# Mutating a nanobody against a Microvirus nonstructural protein

The site on this Microvirus nonstructural protein posed a mixed chemical problem. Its strands, helices and loops set aliphatic and aromatic side chains beside charged ones, and a binder that covers such a surface must make up for the water it strips from the polar groups.

Target sequence: MKCGVFSIYDSAAGVFTAPTIDVTDVSAKRSFSQAVNNAGSVMGFKPSDFSLYRVGFFDVENGSIEPCVPPVQIVSADRCMKVVIDDEV

Starting nanobody: QVQLVESGGGLVQAGGSLRLSCAASGSIFSIYLMGWYRQAPGKERELVAAIYSRIPHTYYADSVKGRFTISRDNAKNTVYLQMNSLKPEDTAVYYCAATTYLTGPLYWGQGTQVTVSS

Here is the predicted structure of the unmutated complex.
Amino acid sequence: MKCGVFSIYDSAAGVFTAPTIDVTDVSAKRSFSQAVNNAGSVMGFKPSDFSLYRVGFFDVENGSIEPCVPPVQIVSADRCMKVVIDDEV
Amino acid sequence: QVQLVESGGGLVQAGGSLRLSCAASGSIFSIYLMGWYRQAPGKERELVAAIYSRIPHTYYADSVKGRFTISRDNAKNTVYLQMNSLKPEDTAVYYCAATTYLTGPLYWGQGTQVTVSS
């Protein structure tokens, strides 16, 4: 079974965070969205600077790592923000 | 566990300066980000400034840009907030915070009161 390897890119700082493992892109996106909306999150303060990427795959059966070149953008933090009440869209 | 101790709060007249300090102890090698938050009466706690522990990158709230400077001394595991040109609206309890990764929970200090009189 291959799990996704995910990292958050901070485009203002020019760095990826230490990666995490998740079973699916959907699960990783859900966890990321929750973290973006946590109280005090820096990502919620500057959400256009932060994006979730899949940087590779990890095979849990043999320990192999396969990179995504380039990393695959999953979602930007600004698309994960709580709904703003603004009827103008 | 991470423990945070703030110091340097007090009463100052508008236009004055204060320097806050936050000393970290415990599992300090895992700290990824540290920052300052503030809470005025009847308002939600808000981010003021944040700094990465391993790279020279900082974040500031728009309301404090150009007036406040966050810095760190990694040898002492201490983060500073230099507050210049203080305004009455800067009056709040200031909290130091730390996290071990960007998506992780925040560890909080007890807070220090900053009062800016006009």

All structures and effects on binding were computed rather than measured. Numbering is sequential along each chain and follows no antibody scheme.

In the starting model, Tyr52 and Tyr59 of the nanobody's CDR2 both hydrogen-bonded to target Asp10, while Leu102 of CDR3 lay against target Ile8, Thr17, Met43 and Phe50. Framework residues Tyr37, Leu47 and Ala61 together covered target Gly40, Val42 and Phe45. This design was the first reference, and each variant was built on and compared with the reference of the time.

## Y32F and G104A

Pairing Y32F with G104A left predicted binding about the same, and neither was kept. In CDR1, Phe32 settled against target Thr17, which the tyrosine had only grazed, while position 104 made no lasting contact either way. Binder Tyr52 gained target Val15 and binder Tyr59 lost target Lys46, changes that may have offset one another.

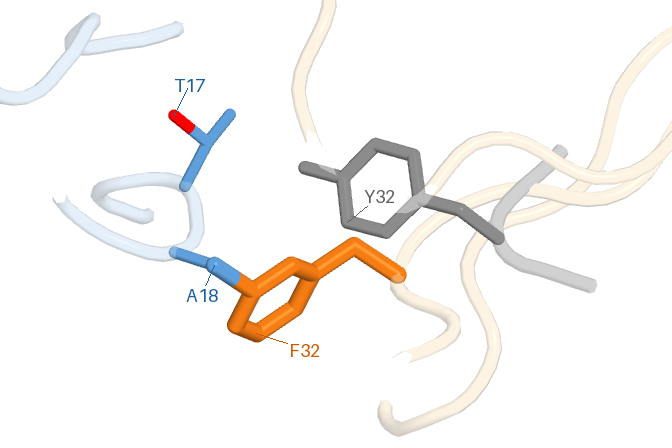
Y32F beside target Thr17 and Ala18, with the old side chain in gray, the new one in orange and target residues in blue. Dashes in these pictures mark polar contacts in a single prediction; only those that persist from model to model count as bonds in the text.

## Y32H and Y59S

The predicted effect of Y32H with Y59S was negative, and the reference stood. The variant could not be placed reliably, so its contacts are unknown. Tyr59 had bonded to target Asp10 and rested on Val42, Lys46 and Phe50. Serine is probably too short to do the same, although His32 may share the blame.

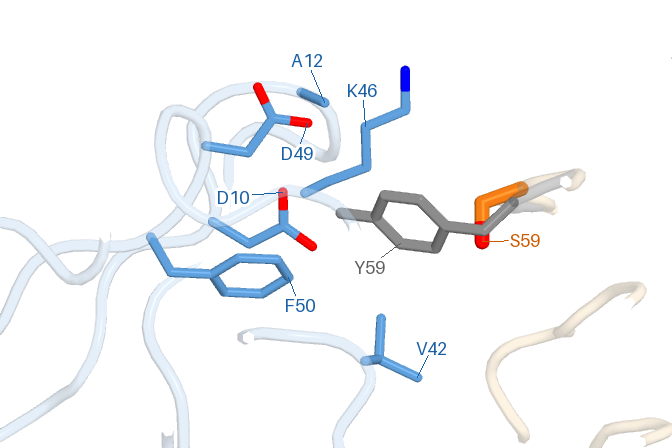
Y59S, laid onto the reference pose, near target Asp10, Val42, Lys46 and Phe50.

## Y32F, I55V, T100R and L106A

The variant carrying Y32F, I55V, T100R and L106A was superior by the score and became the reference. Phe32 again met target Thr17, and Val55 kept target Val15 while giving up Ala13. Arg100 brushed target Ala18, where threonine had made no stable contact, and Ala106 lost the leucine's contact with target Gly40. These modest shifts do not explain the gain or single out one mutation.

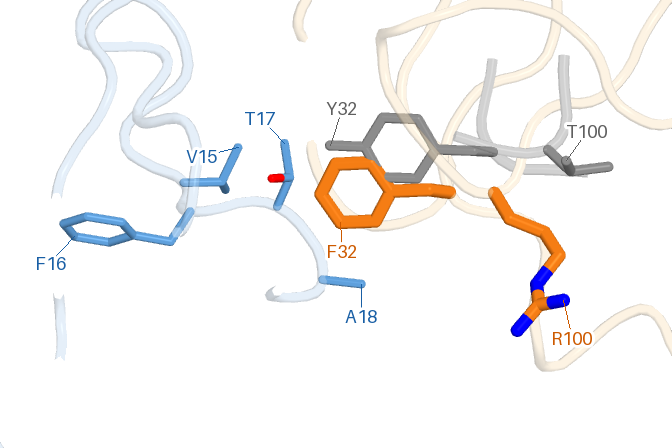
Y32F and T100R beside target Val15, Phe16, Thr17 and Ala18.

## F32L and Y59V

F32L with Y59V was expected to reduce affinity and was dropped. No dependable pose emerged. In the reference, Tyr59 hydrogen-bonded to target Asp10 and Asp49, with its ring against Val42, Phe45 and Phe50. Valine lacks both the hydroxyl and the reach, a plausible cause, though the Phe32 ring on target Thr17 was lost as well.

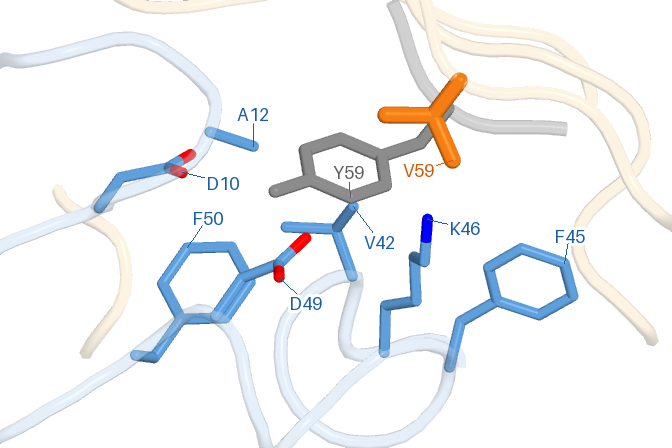
Y59V among target Asp10, Val42, Phe45, Asp49 and Phe50.

## L33V and Y59V

Combining L33V with Y59V had a strongly negative predicted effect, so the reference remained. The binding mode was unresolved. Binder Leu33 and Tyr59 had both leaned on target Val42, and shortening the two together may have left that hydrophobic side chain poorly covered.

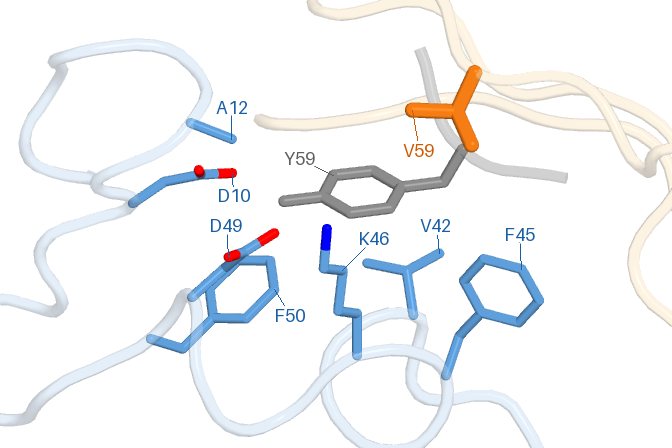
Y59V with target Val42 and nearby Asp10, Phe45, Asp49 and Phe50.

## L33I and Y101G

L33I with Y101G was expected to enhance affinity, and both were carried forward. Ile33 preserved the leucine's contact with target Val42, whereas Gly101 gave up the tyrosine's packing on target Ala18 and Thr20. That packing was evidently dispensable. Glycine may have eased the CDR3 conformation, or isoleucine may have fitted better, but the contacts cannot tell us.

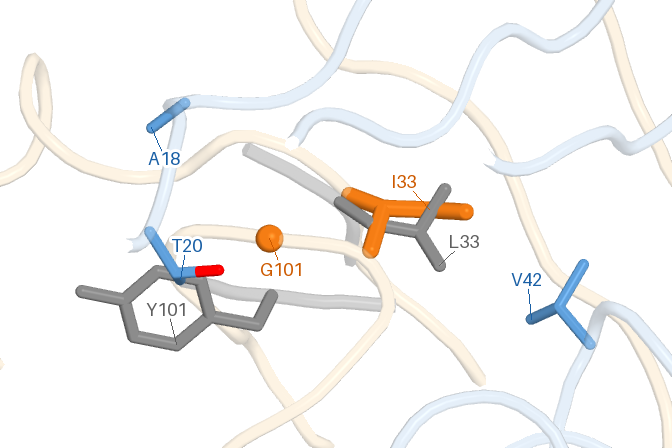
Y101G and L33I with target Ala18, Thr20 and Val42.

## H57K and G104A

By the score, H57K with G104A was far inferior, and the pair was discarded. His57 had rested on target Ala12 and Ala13, Gly104 had no steady partner, and the variant gave no trustworthy pose. G104A had been tolerated earlier alongside Y32F, so the cost may depend on the combination or on the since-altered CDR3.

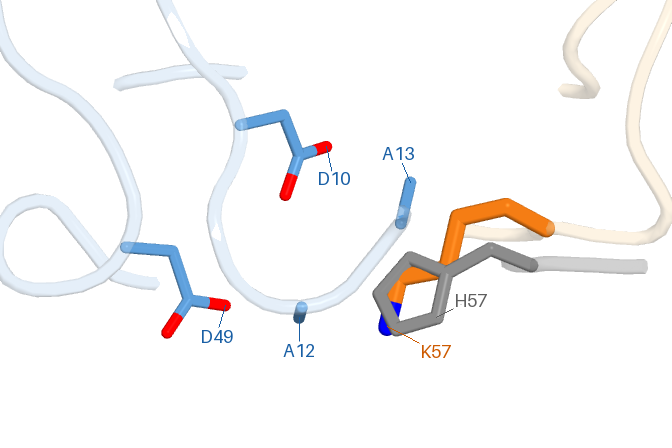
H57K near target Asp10, Ala12, Ala13 and Asp49.

## A50L and Y52R

A50L together with Y52R was expected to reduce affinity sharply and was not retained. Tyr52 had hydrogen-bonded to target Asp10 while packing against it, Ala13 and Val15. Arginine can pair with aspartate but may replace the ring poorly, and leucine may have crowded target Val42, which Ala50 just reached. Without a reliable pose, both ideas are inferences.

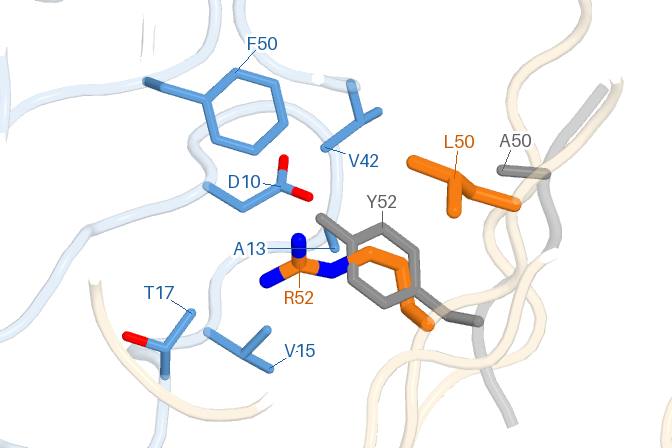
Y52R and A50L near target Asp10, Ala13, Val15 and Val42.

## Y52H and H57S

For Y52H with H57S, the predicted effect was strongly negative, and the reference held. The model settled on no clear orientation. The shorter His52 may have failed to reach target Asp10, while Ser57 would offer little surface to target Ala12 and Ala13.

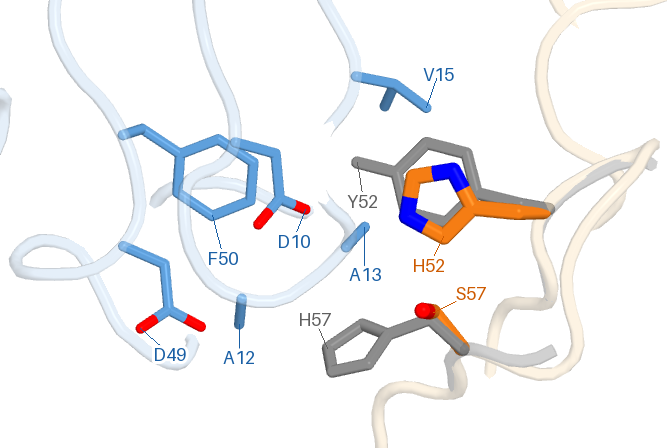
Y52H and H57S, laid onto the reference pose, near target Asp10, Ala12, Ala13 and Val15.

## I33A, Y52I, Y59L and L102Y

The set I33A, Y52I, Y59L and L102Y scored as far inferior and was set aside, with no credible pose. It removed both hydroxyls directed at target Asp10 and shortened a partner of target Val42. It also put a larger, more polar side chain where Leu102 had fitted against target Ile8, Thr17 and Phe50. Any of these could have contributed.

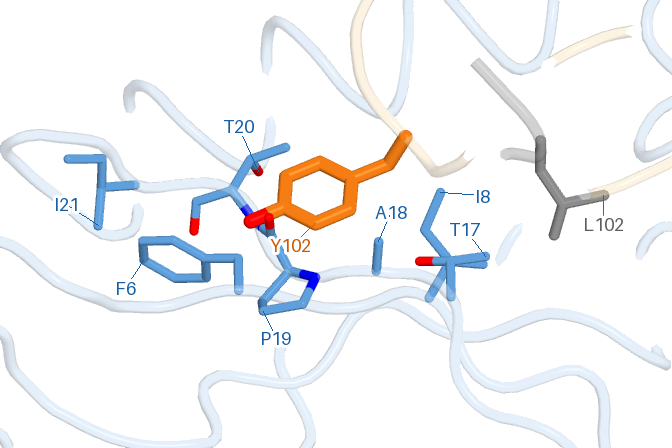
L102Y, laid onto the reference pose, near target Phe6, Ile8 and Thr17.

## Y52L and H57Y

A large drop in affinity was predicted for Y52L with H57Y, and neither was adopted. The complex was too uncertain to read. Leu52 could supply hydrophobic surface but no side-chain hydrogen bond to target Asp10, and Tyr57 may have been too bulky beside target Ala12 and Ala13.

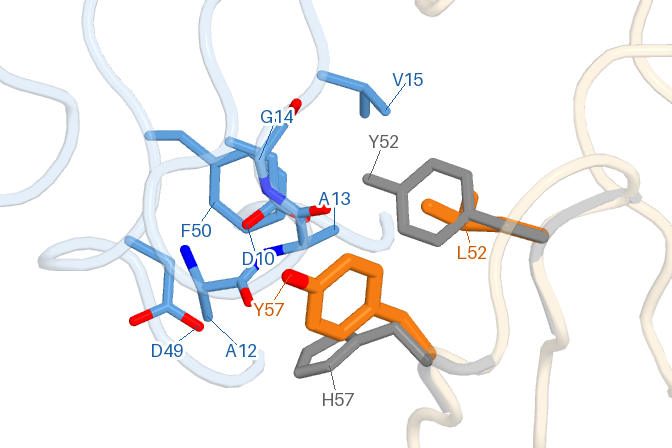
Y52L and H57Y, laid onto the reference pose, near target Asp10, Ala12, Ala13 and Val15.

## S53A and T99S

S53A with T99S had a positive predicted effect and gave the next reference. Neither position engaged the target steadily before or after, so the contacts offer no explanation. An indirect influence on the shape of CDR2 or CDR3 is possible.

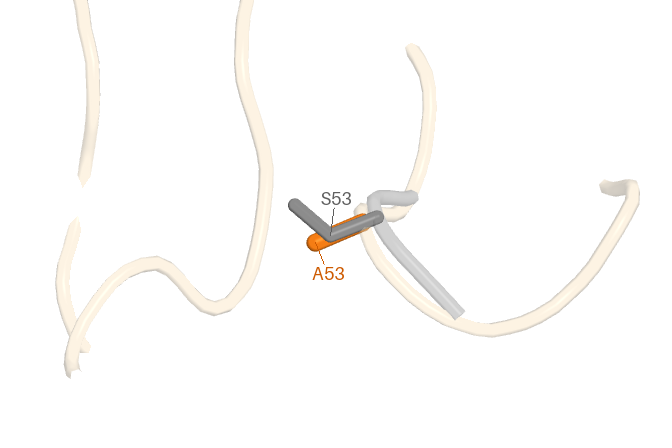
S53A, with no target residue close enough to be drawn.

## F29S and H57K

F29S with H57K was superior by the score, and both were kept. Position 29 stayed out of the interface, while Lys57 retained the histidine's contact with target Ala13 but lost Ala12. A positive charge might suit this acidic neighbourhood, although no salt bridge appeared. Since H57K had fared badly with G104A, its effect probably depends on the surrounding sequence, or Ala104 caused that earlier loss.

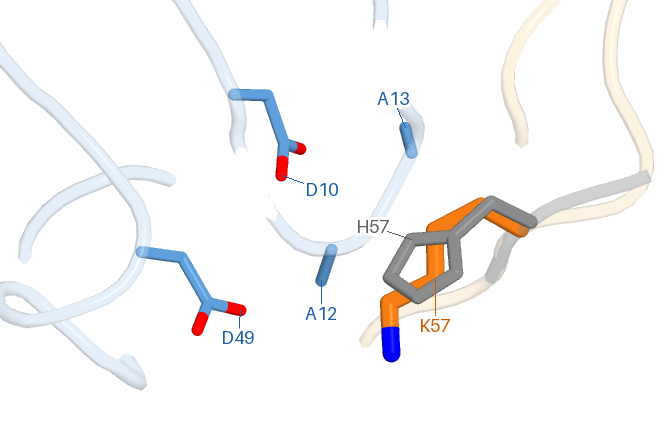
H57K beside target Ala12 and Ala13, with Asp10 and Asp49 also drawn.

## Y52F and Y59H

Y52F with Y59H was expected to reduce affinity greatly, leaving the reference unchanged. No firm pose was obtained. Both positions stayed aromatic, but Phe52 lacks the hydroxyl that bonded to target Asp10, and His59 probably cannot span target Asp10 and Asp49 as tyrosine did. Rings alone seem insufficient for this pair.

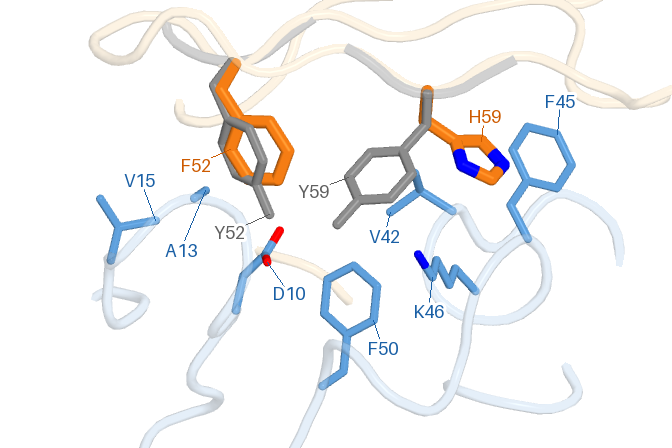
Y59H and Y52F, laid onto the reference pose, near target Asp10, Val15, Val42 and Phe50.

## F32L and Y59D

The predicted effect of F32L with Y59D was strongly negative, and the variant was dropped. Its placement was uncertain, but Asp59 would bring a negative charge toward target Asp10 and Asp49 while removing the ring. Leu32 may also have covered less of target Val15, Phe16 and Thr17, all of which Phe32 contacted by then.

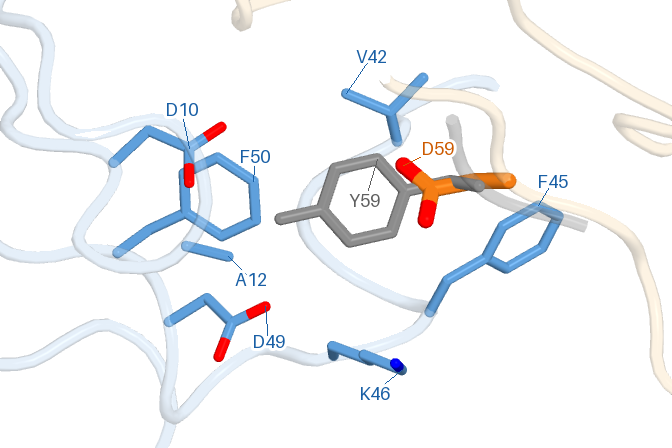
Y59D near target Asp10, Val42, Phe45, Asp49 and Phe50.

## K57R and T103G

K57R with T103G came out far inferior by the score and was not kept. Arg57 added packing on target Ala12 and a salt bridge to Asp49. Gly103 traded the threonine's packing on target Ala35 for a backbone hydrogen bond to Asn38. Binder Leu102 gained a backbone bond to target Ser41, while binder Phe32 lost target Phe16. The new polar contacts may not have repaid the lost packing and the cost of shedding water.

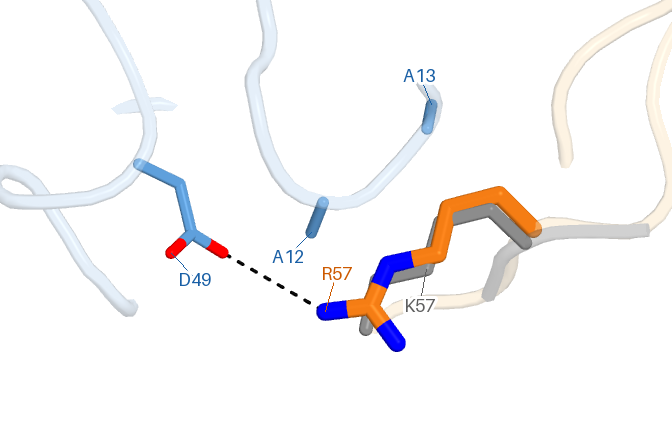
K57R with target Ala12, Ala13 and Asp49.

## The resulting design

The best design was the reference established by F29S and H57K, and it was far superior to the start by the score. It carried F29S, Y32F, L33I, S53A, I55V, H57K, T99S, T100R, Y101G and L106A, and its interface was predicted with confidence.

Final sequence: QVQLVESGGGLVQAGGSLRLSCAASGSISSIFIMGWYRQAPGKERELVAAIYARVPKTYYADSVKGRFTISRDNAKNTVYLQMNSLKPEDTAVYYCAASRGLTGPAYWGQGTQVTVSS

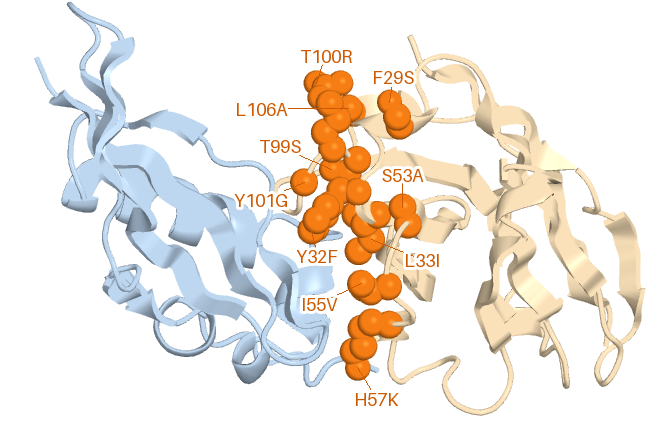
The whole final complex, with the target in pale blue, the binder in pale orange and side chains that differ from the start as orange spheres.

## What this target wants from a binder

The predictions favor tyrosines at binder positions 52 and 59, whose hydroxyls meet the target's aspartates while their rings cover the adjacent hydrophobic surface. Every variant that replaced either one lost ground, although each also carried other mutations.

Around this pair, the models favor Phe32 along target Val15 to Thr17, a leucine-sized aliphatic residue at 33 on target Val42, and Val55 on target Val15. They also retain Leu102 against target Ile8 and Phe50, and Thr103 on target Ala35. The framework contacts of Tyr37, Leu47 and Ala61 persisted but were never tested. Binder position 57 accommodated histidine or lysine, and positions 101 and 106 could be small.

The predictions argue against shortening either tyrosine, stripping their hydroxyls or substituting a charged residue, and they suggest caution in trading packing for extra polar bonds.